# Side-chain changes in a nanobody against acyl carrier protein

The target was a bacterial acyl carrier protein: MNDQMSLSNEIQTKVNDLFIKGFEIPSEKLTPTASLYEDLGLDSLDAVDMLVHLEETFKIKVDGERLMEVRTLQNVYDLVAEVARNAGSETVAQHAPALTANV

The starting binder was this nanobody, numbered sequentially along its chain: QVQLVESGGGSVQAGGSLRLSCAASGVTSGIRRMGWFRQAPGKQREFVAAISRIGGYTYYADSVKGRFTITRDNAKNTMYLQMDSLKPEDTAVYYCNARRRDSSGNPESYWGQGTQVTVSS

Every structure and binding outcome here was computed, and none was measured.

1. Introduced together into the binder, R33→G in CDR1 and S52→R in CDR2 lowered the predicted affinity. R33 had formed salt bridges with the target's D43 and D46 and lain against its L45, while S52 only grazed target D49 and H53. The mutant could not be placed reliably on the target. Glycine can replace none of the arginine's contacts, but either change could have been responsible, and the starting sequence remained the working design.

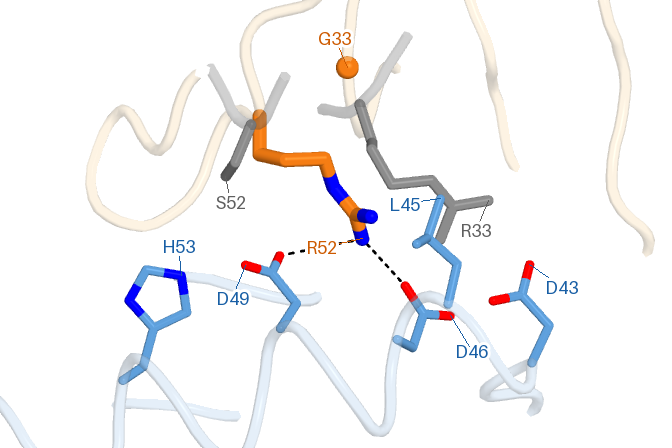
Binder changes S52→R and R33→G near target D43, L45, D46, D49 and H53, with old side chains gray, new ones orange and target residues blue. Here and below, any dashes link polar atoms that lie close in one sampled model; a bond that most other predictions lack is treated as absent in the text.

2. When the binder carried R33→F alone, its affinity was predicted to fall, and again no dependable pose emerged. A phenyl ring could in principle cover the target's L45, but it offers no charge to D43 and D46. This suggested that hydrophobic bulk could not stand in for the salt bridges.

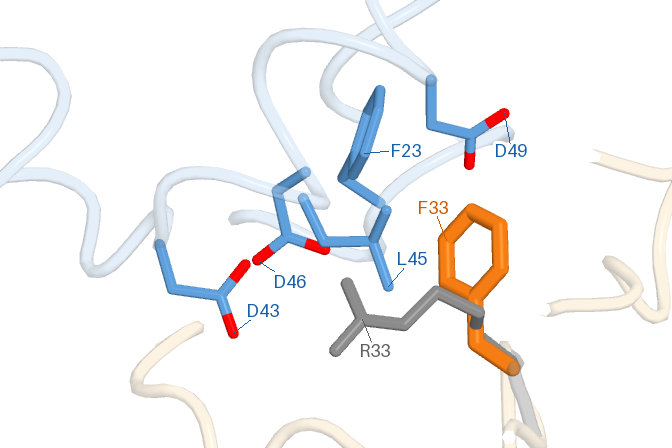
R33→F, with the mutant laid onto the earlier design's pose, near target F23, D43, L45, D46 and D49.

3. Compared with the working design, the binder carrying G30→D in CDR1 and Y57→W in CDR2 showed a loss of predicted affinity. G30 had been at the fringe of the target's E24, and Y57 had rested on its V52 and H53. The mutant's placement was uncertain. An aspartate might be repelled by E24, or an indole might fit poorly on that helix, but the two effects could not be separated.

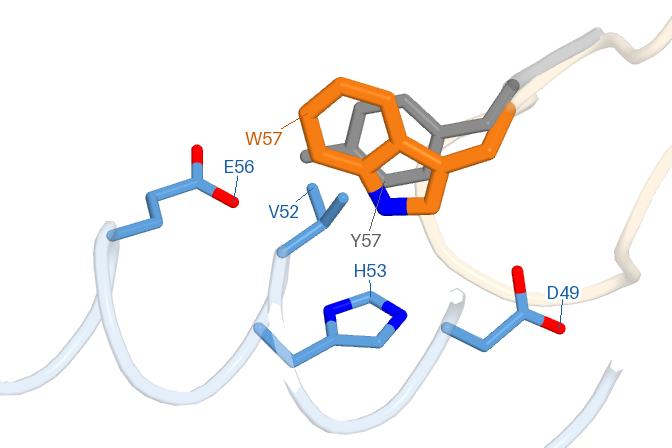
Y57→W near target D49, V52, H53 and E56.

4. Introduced into CDR1, R32→Y gave a greatly improved predicted affinity. The arginine had made only glancing contact with the target's G22 and E24. The tyrosine packed against target F23, E24 and D46 and hydrogen-bonded to D46. A ring with a polar tip appeared to suit this spot, where a hydrophobic side chain lies close to a carboxylate, and it outweighed the loss of a positive charge near an acidic surface. This mutant became the working design.

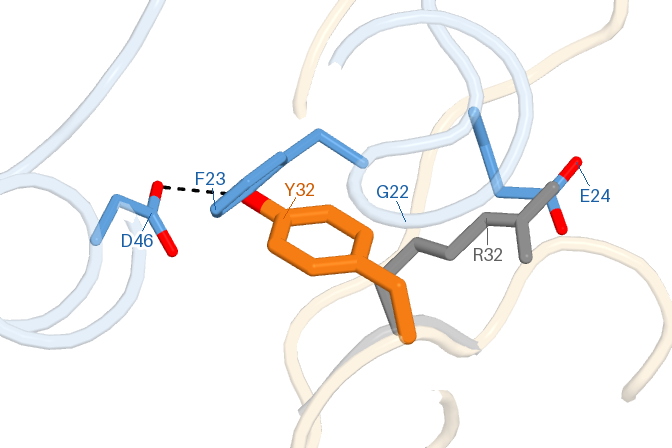
R32→Y, with the old binder laid onto the new pose, near target G22, F23, E24 and D46.

5. With R33→Y in the binder, the computed affinity fell steeply, and the model gave no trustworthy complex. What had worked one residue earlier did not transfer. Unlike R32, R33 was already well engaged with the target's D43, L45 and D46, and a neutral hydroxyl was presumably a poor substitute for a guanidinium group serving both aspartates.

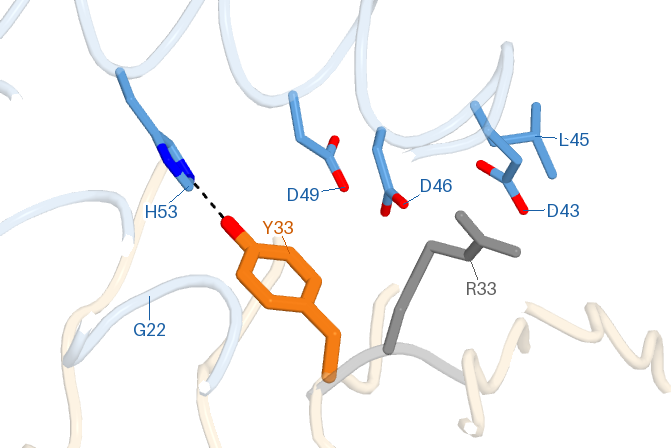
R33→Y near target G22, D43, L45, D46, D49 and H53.

6. Against the working design, the binder carrying R99→K in CDR3 showed essentially no change in predicted affinity. Lysine kept the salt bridge to the target's D43, but gave up the arginine's packing on that residue and its hydrogen bond to the backbone of target G41. A hydrogen bond from the binder's I54 backbone to target H53 also disappeared. The charge pairing seemed to be enough here, though the change was not kept at this point.

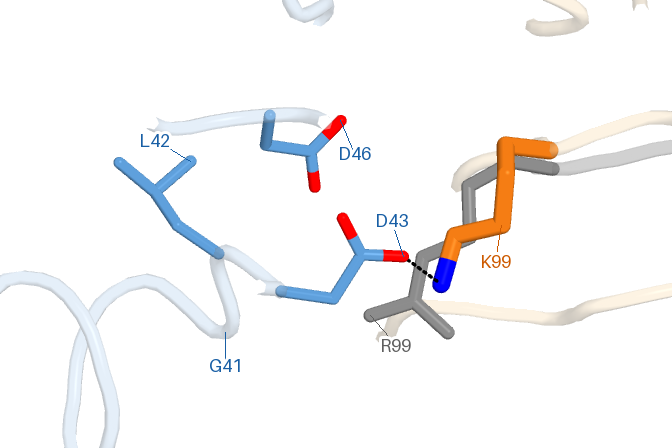
R99→K near target G41, L42, D43 and D46.

7. Introduced into CDR3, R101→S left the predicted affinity about where it was. The arginine had hydrogen-bonded to the target backbone at F23, L40 and G41 and lain across E24 and I25. Serine retained only the F23 bond and the E24 contact. Elsewhere, the binder's N106 and the backbone of its G105 gained hydrogen bonds to target K29, while Y32 lost its packing on target E24 and I54 its bond to target H53. The new bonds may have offset the losses. R101 stayed.

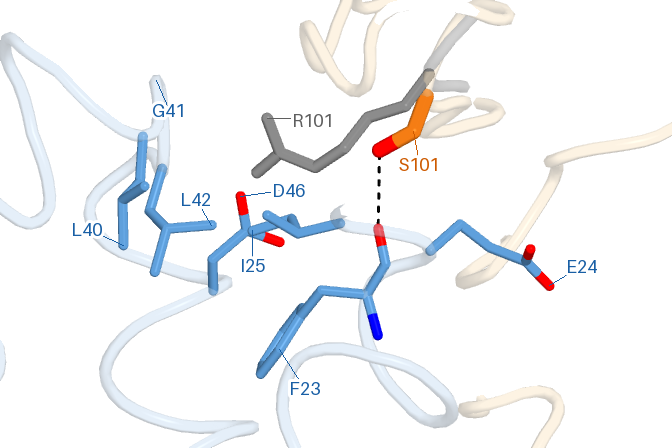
R101→S near target F23, E24, I25, L40 and G41.

8. When the binder carried R53→K in CDR2, its modelled affinity held steady. Both side chains formed a salt bridge with the target's E24, and only arginine also reached the backbone of target K21. As at position 99, the charge seemed to matter more than the additional hydrogen bond. The working design kept its arginine.

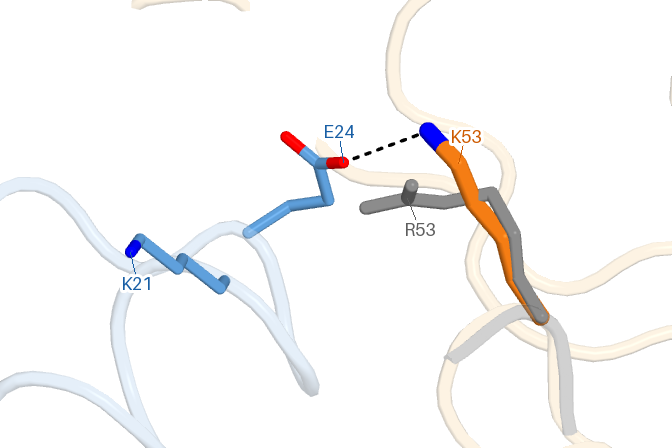
R53→K near target K21 and E24.

9. Relative to the working design, the binder carrying R33→S showed a large loss of predicted affinity and had no well-defined pose. Serine is too small to be a likely source of crowding, so the trouble with the aromatic replacements was probably more than their bulk. All three lacked a positive charge for the target's D43 and D46.

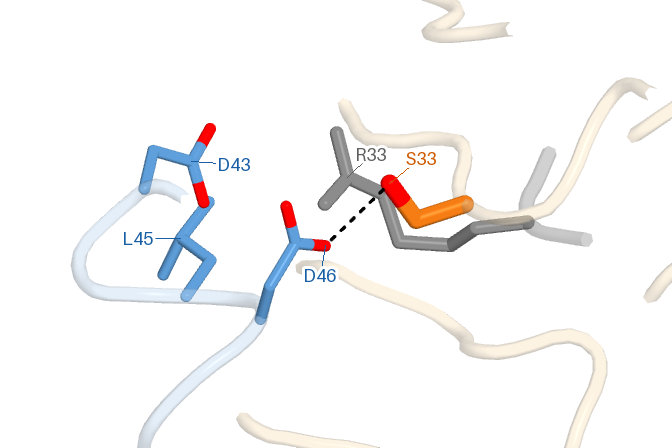
R33→S near target D43, L45 and D46.

10. Introduced together, R33→P in CDR1 and G105→P in CDR3 severely compromised the predicted affinity, leaving no credible placement. G105 had only skimmed the target's E24, P26 and K29. Losing R33's salt bridges to target D43 and D46 could have been sufficient, judging by the single mutants, although either proline might also have distorted its loop.

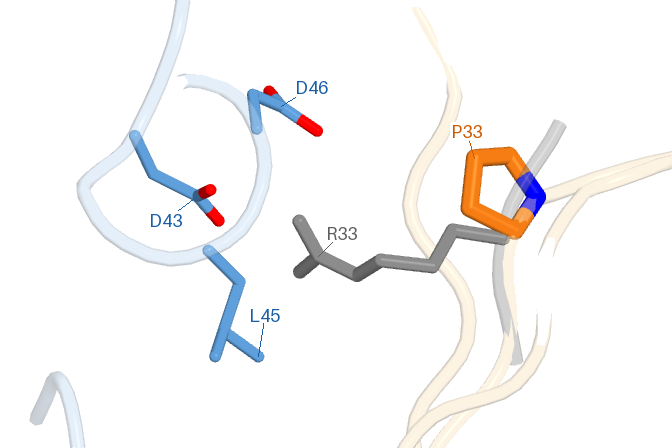
R33→P, with the mutant laid onto the earlier design's pose, near target D43, L45 and D46.

11. With P107→T in CDR3, the binder's affinity was predicted to fall. Threonine packed against the target's G41, which proline had scarcely reached, while the binder's R101 lost its hydrogen bond to the G41 backbone. That bond had also gone in R101→S without a net cost, so the contacts did not fully explain the result. Proline may have helped hold the loop's shape, and it was retained.

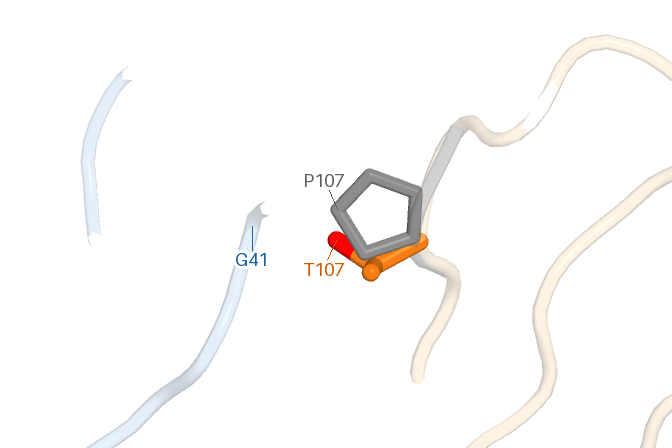
P107→T beside target G41.

12. Compared with the working design, the binder carrying S103→W in CDR3 showed no real change in predicted affinity. Tryptophan, like serine, merely brushed the target's P26. Elsewhere, binder Y59 gained packing on target L45, and the I54 backbone lost its bond to target H53. The large ring apparently had little surface to rest on, and it was not carried forward.

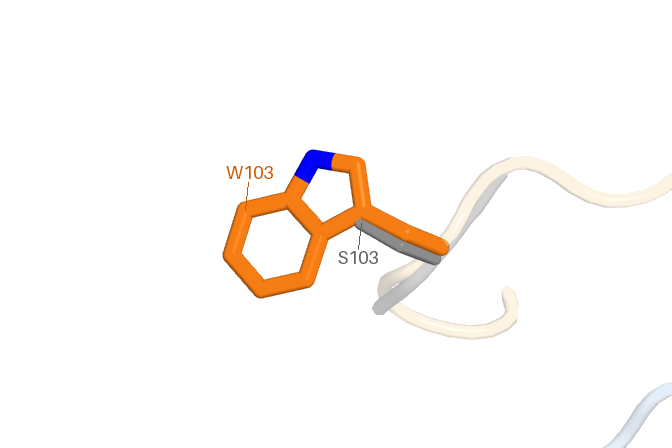
S103→W, with no target residue close enough to be drawn.

13. Introduced together, I54→Y in CDR2 and R99→K in CDR3 improved the predicted affinity. Isoleucine had packed on the target's G22 and H53. Tyrosine kept those contacts and the backbone hydrogen bond to H53, and extended onto target L18 and K21. K99 again held the salt bridge to target D43. Since R99→K alone had been neutral in the same background, the gain probably came from the tyrosine, whose flat ring could cover more of the helix around the glycine. Both changes entered the working design.

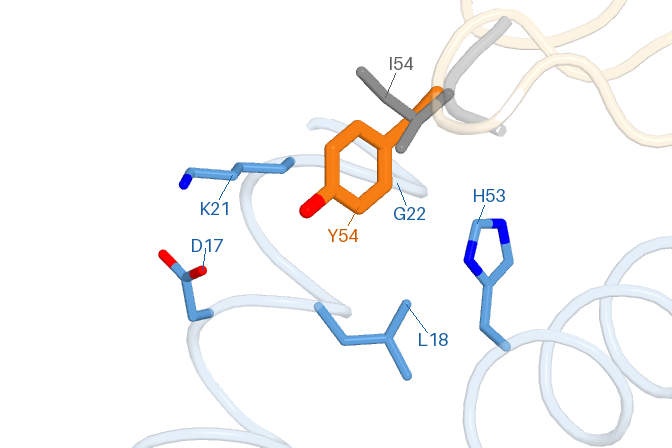
I54→Y near target D17, L18, K21, G22 and H53.

14. When the binder carried Y32→W, its computed affinity dropped. Tryptophan still packed on the target's F23 and D46 and hydrogen-bonded to D46, so the local contacts gave no explanation. Elsewhere, binder Y59 lost its packing on target V52, and R101 traded a backbone hydrogen bond at target G41 for one at E24. Binder G105 and P107 picked up contacts with target K29 and G41, respectively. The larger ring may have nudged the whole interface, and Y32 stayed.

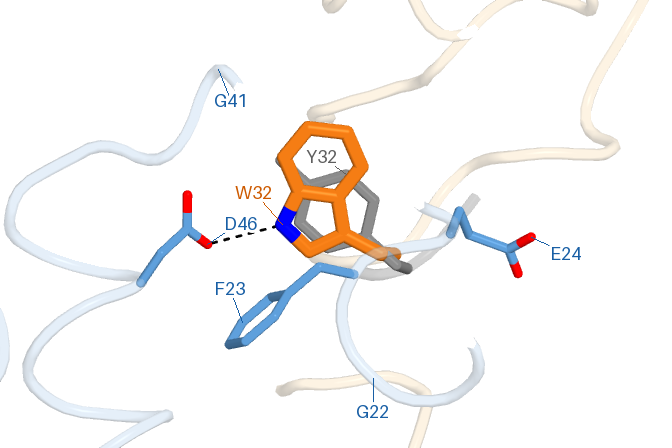
Y32→W near target G22, F23, E24, G41 and D46.

15. Against the working design, the binder carrying Y57→S and G105→P showed a loss of predicted affinity. Y57 had covered the target's V52, H53 and E56, whereas serine made only marginal contact with that helix. Proline at 105 just reached target K29, and binder P107 settled onto target G41 as R101 lost its bond there. The lost aromatic packing was a plausible cause, but a stiffened CDR3 could not be excluded. Neither change was kept.

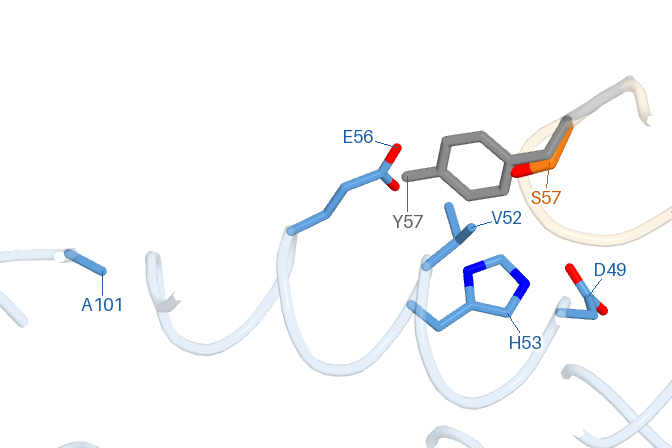
Y57→S near target D49, V52, H53 and E56.

16. Introduced into CDR2, S52→F gave an improved predicted affinity. Serine had hardly engaged the target's D49 and H53, but phenylalanine packed against target F23, L45, D46 and D49. The ring appeared to fill unused space beside two hydrophobic side chains, which more than made up for binder Y57 losing its contact with target E56. The earlier arginine at this position told little, having come with the loss of R33. This mutant became the working design.

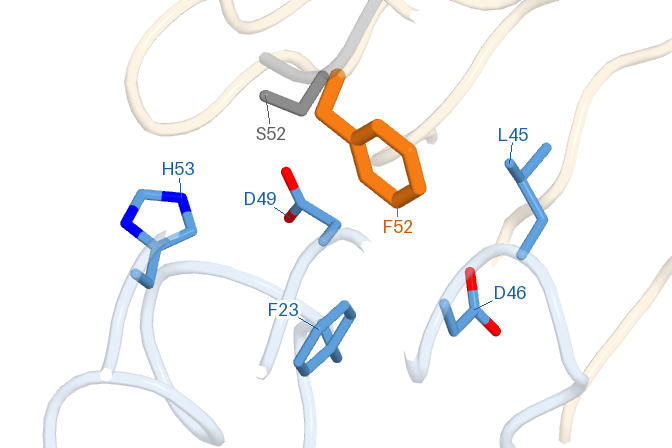
S52→F near target F23, L45, D46, D49 and H53.

The best design overall carried R32→Y, S52→F, I54→Y and R99→K. Its predicted binding was far better than that of the starting nanobody, and its interface was modelled with confidence.

Its sequence was: QVQLVESGGGSVQAGGSLRLSCAASGVTSGIYRMGWFRQAPGKQREFVAAIFRYGGYTYYADSVKGRFTITRDNAKNTMYLQMDSLKPEDTAVYYCNAKRRDSSGNPESYWGQGTQVTVSS

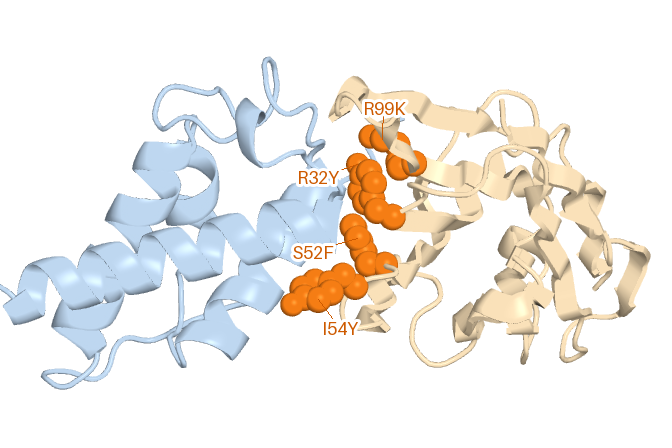
The final complex, with the target pale blue, the binder pale orange and the side chains that differ from the start shown as orange spheres.

The predictions favored a binder that met this target's acidic residues with positive charges and covered the neighboring surface with aromatic rings. The clearest requirement was arginine at binder position 33, paired with target D43 and D46 and lying against L45. Every mutant without it fared worse, though lysine was never tried there. At binder positions 53 and 99, facing target E24 and D43, arginine and lysine served about equally. Binder R101 bonded to the target backbone, but serine was tolerated in its place.

The predicted gains came with aromatics where the target offered surface to cover: tyrosine at binder position 32 for target F23 and D46, phenylalanine at 52 for target F23 and L45, and tyrosine at 54 for target L18, K21 and G22. Binder Y57 and Y59 lay along the target helix bearing V52, and framework F47 rested on target L45. Neither Y59 nor F47 was varied, and Y57 was changed only in double mutants, both of which lost ground. The predictions argued against removing the charge at 33, enlarging Y32 to tryptophan or swapping P107 for threonine, and they gave no reward for bulk at 103, where the target was almost out of reach.